Nanobody substitutions against a bacterial nucleotidyltransferase domain-containing protein

The target is a bacterial nucleotidyltransferase domain-containing protein: MSAVSTTQLASRPAEVVREVARLAKEIFGQDVEVLWFGSWPRERARPHSDLDVAISAGRPIPPDKMGLLRDAVGEVPTLYEVDLVDLHAVGDRLKTEILRHGVRL

The starting binder is a nanobody, numbered sequentially along its chain: DVQLVESGGGLVQPGGSLRLSCAASESISRFNLLAWYRQGPGEQRELVAVILMRGKTHYADSVKGRFTISRDNAKNMVYLLMSNLRPEDTAVYYCNRPNAGPWGQGTQVTVSS

All structures and binding outcomes here are computed predictions, and none is an experimental measurement.

What does G55L+K56P do in the binder's CDR2 loop? G55 grazes target E75, while K56 forms a salt bridge with target D71. The pair is predicted to impair binding greatly, so the starting design remains the baseline. No reliable pose emerges. Proline removes the charge facing D71, and both substitutions restrict the backbone, which may distort the loop.

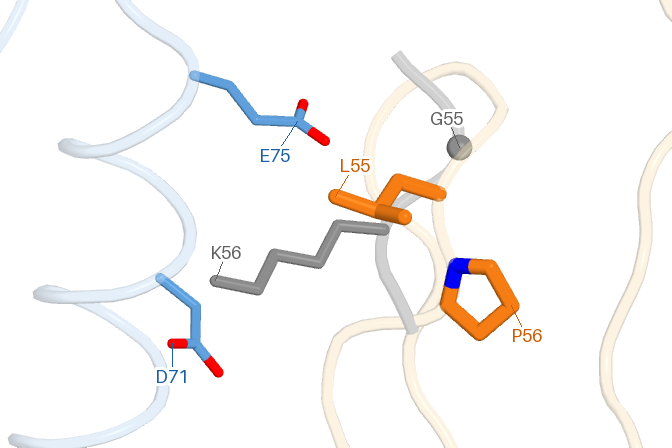
G55L+K56P is overlaid on the baseline pose near target D71 and E75, with old side chains gray, new ones orange and target residues blue. Each close-up shows one of several predicted models, with close polar atoms joined by dashes; a bond that most other predictions lack is treated as absent in the text.

How does the binder fare with N32R+R54K? N32 in CDR1 rests against target L23 and hydrogen-bonds to E26, while R54 in CDR2 holds target E75 through a backbone hydrogen bond. Binding is predicted to improve greatly, and this becomes the baseline. R32 reaches target E19 for a salt bridge, lies against L23 and V76, and hydrogen-bonds to the E75 backbone. K54 keeps the old contacts, so the long, positive R32 is the likelier contributor, though it is not tested alone.

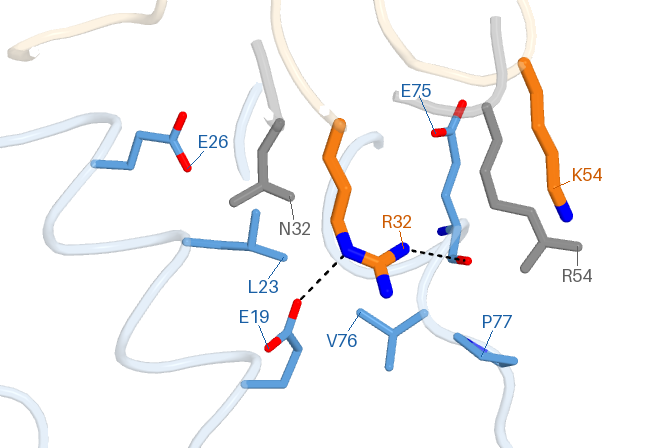
N32R+R54K is shown with target E19, L23, E26, E75 and V76.

What follows from K56S+P98I? Binder K56 pairs with target D71, and P98 in CDR3 now sits against target E26. This round is predicted to impair binding and is set aside. S56 only brushes target E75, and I98 makes scant contact with target E26 and L68. The salt bridge is apparently given up with little in return.

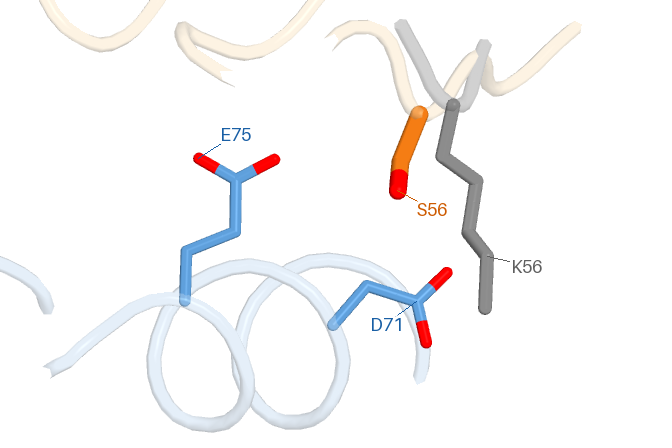
K56S is shown beside target D71 and E75.

What if the binder takes L52A+N99Q? L52 in CDR2 lies against target D71, A72 and E75, and N99 in CDR3 hydrogen-bonds to the backbone of target E26 and I27. Predicted binding is severely impaired, and the baseline stays. The complex is too uncertain to read, but alanine offers less packing surface, and glutamine's extra carbon may misplace the amide.

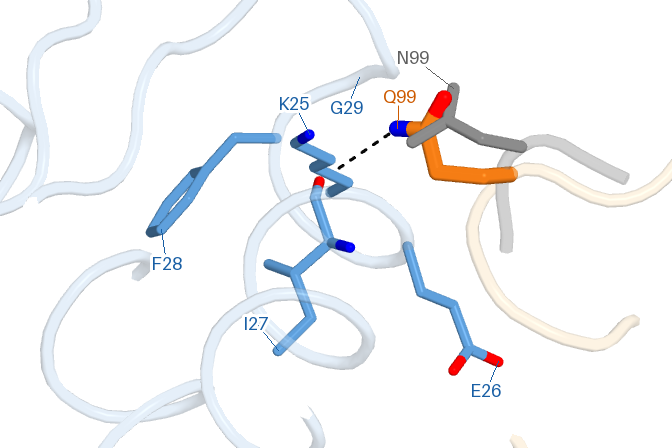
N99Q is shown with the target stretch from K25 to G29.

How does L33A+L52I compare? Binder L33 in CDR1 touches target I27 and L68, and binder L52 touches target D71, A72 and E75. The substitutions are predicted to impair binding sharply and are dropped. No dependable placement is found. Alanine may be too short to cover the hydrophobic patch, although isoleucine's different branching could also matter.

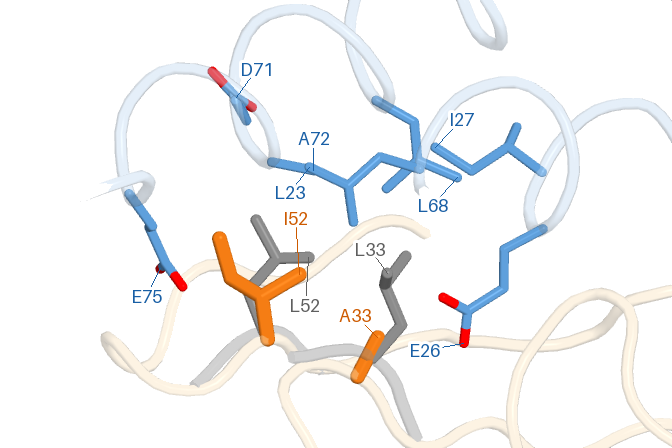
L33A+L52I is overlaid on the baseline pose near target I27, L68, D71, A72 and E75.

What happens with two tyrosines, L52Y+H58Y? Binder L52 meets the target helix at D71, A72 and E75, while H58 in CDR2 leans on target L68 and hydrogen-bonds to D71. The prediction is greatly impaired binding, and neither is kept. There is no trustworthy pose, but the larger rings might crowd the helix.

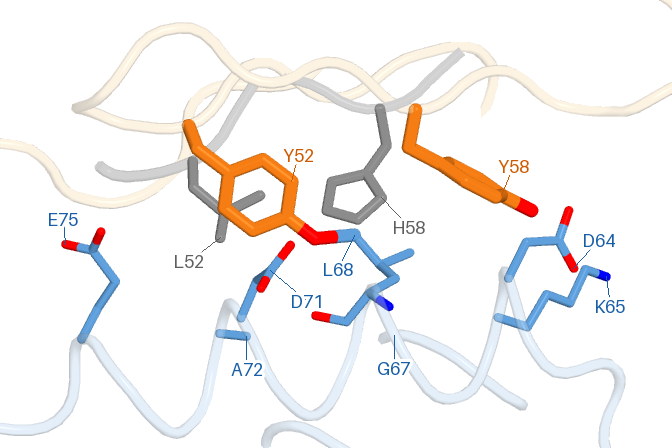
L52Y+H58Y is shown with target G67, L68, D71, A72 and E75.

What is the effect of L52W+P98N? Binder L52 contacts target D71, A72 and E75, and binder P98 contacts target E26. This pair is predicted to impair binding heavily, leaving the baseline unchanged. Its contacts cannot be assigned with confidence. Tryptophan may be too bulky, and replacing proline may loosen CDR3.

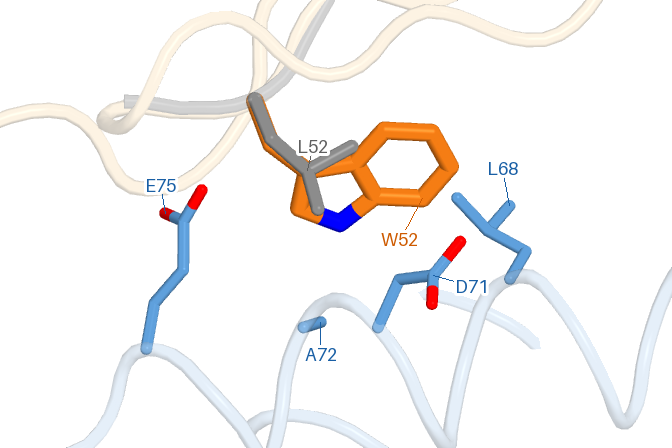
L52W is overlaid on the baseline pose beside target L68, D71, A72 and E75.

Where does L52Y+N99D lead? Binder L52 sits on target D71, A72 and E75, and binder N99 bonds to the target backbone at E26 and I27. A large impairment of binding is predicted, so the baseline holds. The pose is unresolved. Besides possible crowding by tyrosine, aspartate cannot donate hydrogen bonds as asparagine does, and its charge may repel target E26.

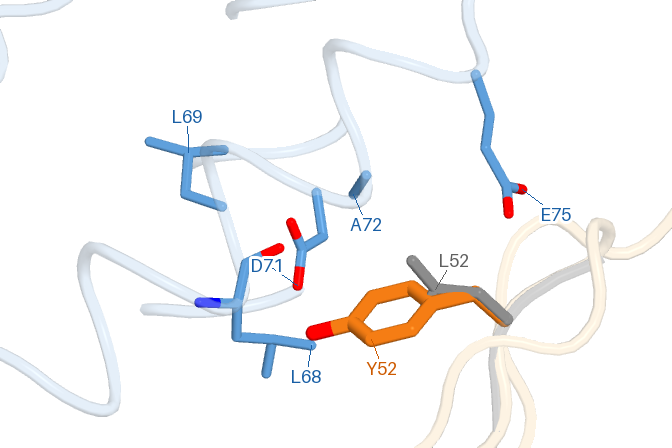
L52Y is overlaid on the baseline pose near target L68, D71, A72 and E75.

What does M53L+P98M bring? M53 in CDR2 has a backbone hydrogen bond to target E75, and binder P98 rests on target E26. The pair is predicted to improve binding and joins the baseline. L53 only skims target E75, but M98 extends across target E26, I27 and L68. Binder R32 also switches its salt bridge from target E19 to E75. Flexible, nonpolar methionine plausibly covers more of the hydrophobic patch, though the two substitutions are not separated.

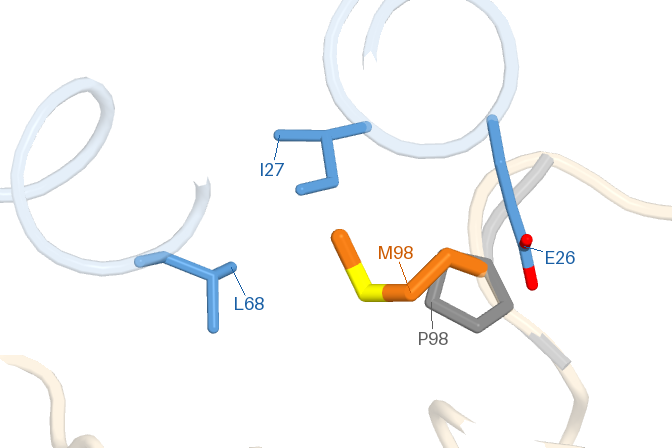
P98M is shown with target E26, I27 and L68.

How does this baseline respond to L33A+L53I? Binder L33 lies against target E26, I27 and L68, while binder L53 grazes target E75. Binding is predicted to be greatly impaired, and the pair is discarded. No clear pose results. Both rounds containing L33A fare badly, which suggests that leucine's packing matters, although each includes a second substitution.

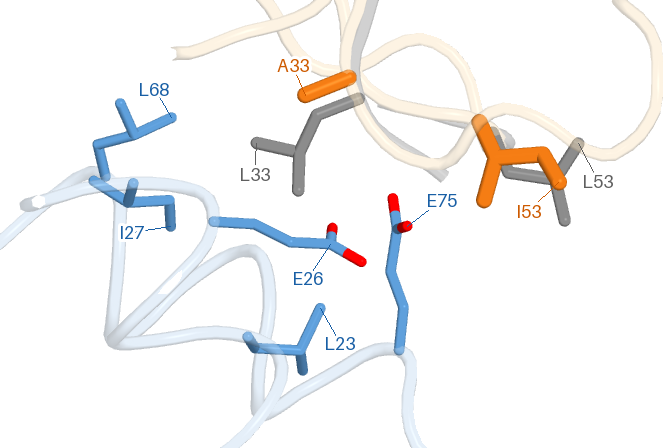
L33A+L53I is shown with target L23, E26, I27, L68 and E75.

What about R32Y+L52Y? Binder R32 touches target L23 and A72 and pairs with E75, though it lies near the target's positive R22. Binder L52 touches target D71, A72 and E75. The tyrosines are predicted to impair binding severely and are not retained. Without a reliable structure, the lost salt bridge and added bulk are only possible explanations.

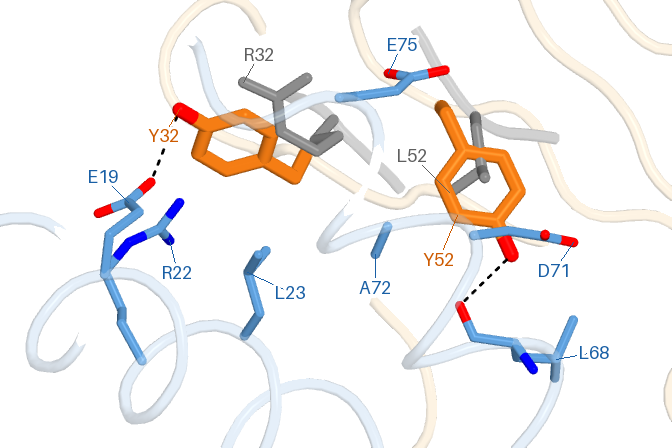
R32Y+L52Y is shown with target E19, R22, L23, D71, A72 and E75.

What changes with L33T+H58N? Binder L33 covers target E26, I27 and L68, and binder H58 contacts target L68 and D71. Predicted binding is strongly impaired, so the baseline stands. T33 hydrogen-bonds to target E26 but leaves I27 and L68, while N58 hardly reaches target L68 and loses the D71 bond. Binder R32 shifts back to target E19. The new polar contact seems a poor exchange for the hydrophobic packing.

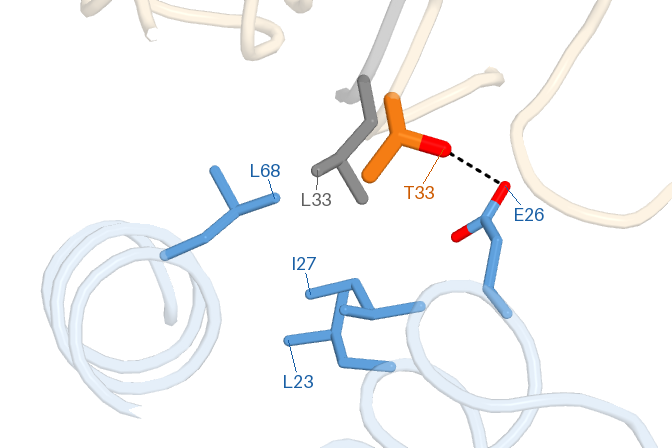
L33T is shown beside target L23, E26, I27 and L68.

How does R32I+L33W turn out? Binder R32 meets target L23, A72 and E75, and binder L33 meets target E26, I27 and L68. This round is predicted to impair binding greatly and is not carried forward. I32 rests on target E75 and V76 with no salt bridge, W33 touches the same residues as leucine, and binder N99 loses its bond to the target E26 backbone. The missing charge may be costly, and tryptophan may nudge CDR3 aside.

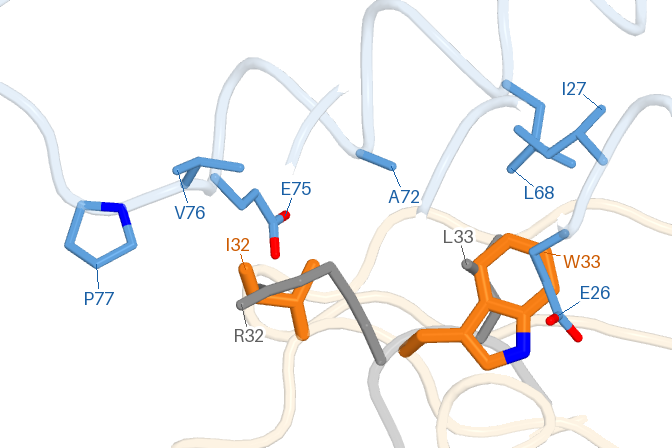
R32I+L33W is shown with target E26, I27, L68, E75 and V76.

What comes of L52R+H58N? Binder L52 lies on target D71, A72 and E75, while binder H58 touches target L68 and hydrogen-bonds to D71. Binding is expected to be sharply impaired, and the baseline remains. No convincing pose appears. Arginine might seem suited to these acidic neighbors, but it may not fit, and asparagine may forfeit histidine's contacts as it does alongside L33T.

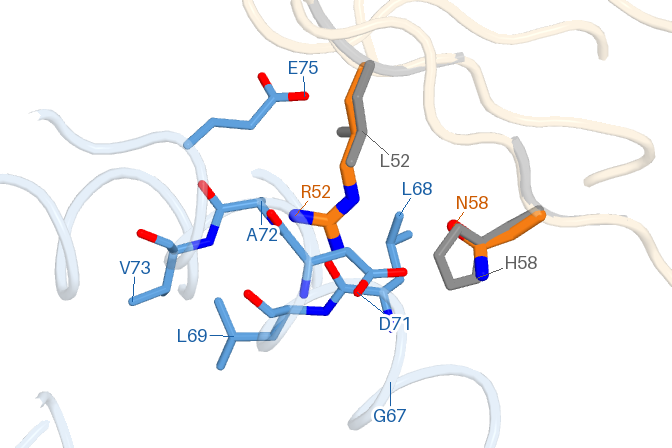
L52R+H58N is overlaid on the baseline pose near target G67, L68, D71, A72 and E75.

What happens under L52H+K54G? Binder L52 contacts target D71, A72 and E75, and binder K54 lies along E75 with a backbone hydrogen bond. The pair is predicted to impair binding heavily and is left behind. The binder's placement is uncertain. A rigid ring may sit poorly on the helix, and glycine may make CDR2 too flexible.

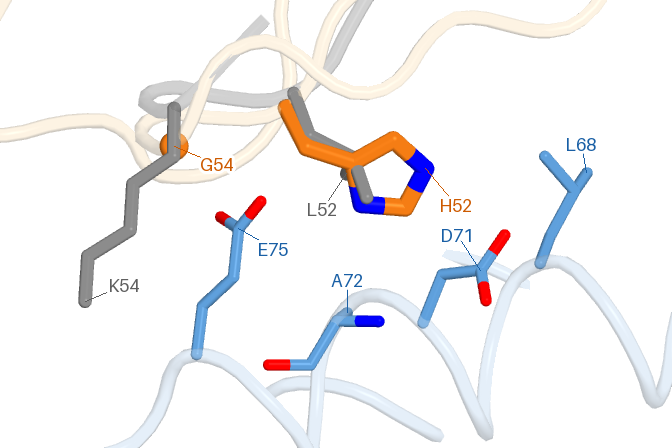
L52H+K54G is shown with target L68, D71, A72 and E75.

How does the binder fare with S29L+L52T? S29 in CDR1 has no consistent target contact, and binder L52 rests on target D71, A72 and E75. Binding is predicted to improve, making this the baseline. T52 hydrogen-bonds to target E75, binder R32 returns to target E19 and V76, and binder L33 gains target L23. A small hydroxyl-bearing side chain probably suits this acidic spot. L29 makes no lasting contact, so the contacts explain no role it may have.

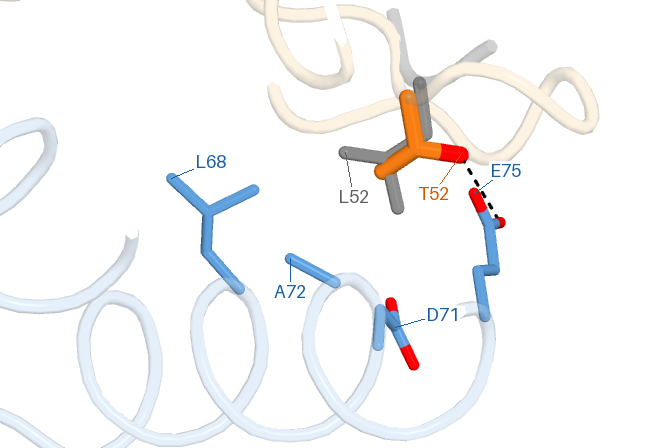
L52T is shown beside target L68, D71, A72 and E75.

What does L33N+N99L do? Binder L33 now sits against target L23 and I27, and binder N99 hydrogen-bonds to the backbone of target E26 and I27. The swap is predicted to impair binding greatly, and the baseline is kept. No credible pose is available, but both chemistries look mismatched: a polar amide faces hydrophobic residues, and leucine's side chain cannot form hydrogen bonds.

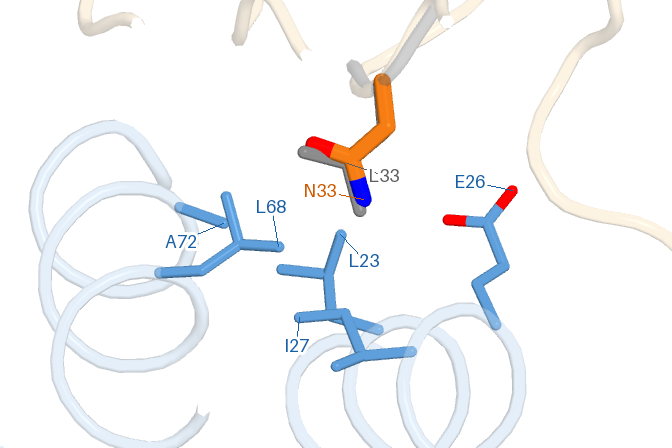
L33N is overlaid on the baseline pose near target L23, E26, I27 and L68.

The best design overall carries S29L+N32R+L52T+M53L+R54K+P98M. Its interface is confidently modelled, and it is predicted to improve binding greatly over the start.

Its sequence is: DVQLVESGGGLVQPGGSLRLSCAASESILRFRLLAWYRQGPGEQRELVAVITLKGKTHYADSVKGRFTISRDNAKNMVYLLMSNLRPEDTAVYYCNRMNAGPWGQGTQVTVSS

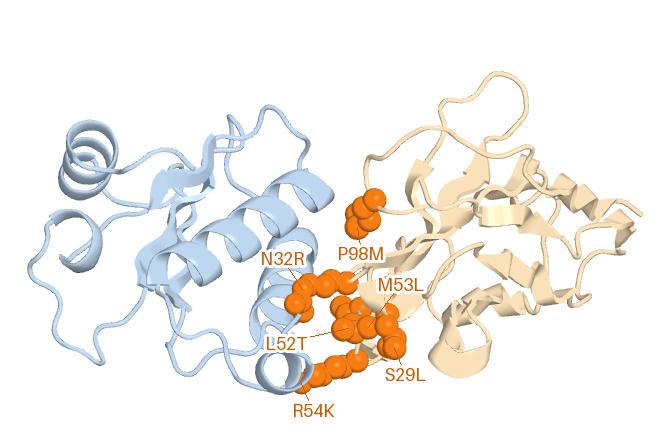
The whole final complex shows the target in pale blue and the binder in pale orange, with side chains that differ from the start as orange spheres.

The predictions favor a binder that covers the target's hydrophobic L23, I27 and L68 while pairing with the acidic residues around them. Binder L33, V50 and M98 supply the nonpolar cover. Long, positive side chains at binder R32 and K56 reach target E19 and D71, respectively, and binder H58 both touches target L68 and bonds to D71. Target E75 is held by the binder's small, polar T52 and by backbone hydrogen bonds from L53 and K54, while the short amide of binder N99 suits the target backbone at E26 and I27.

Because every round pairs two substitutions, preferences at single positions remain inferences. Within that limit, the predictions argue against small or polar residues at binder position 33, rings or arginine at 52, removing the positive charge at 32 or 56, replacing H58 or N99, and adding glycine or proline to CDR2.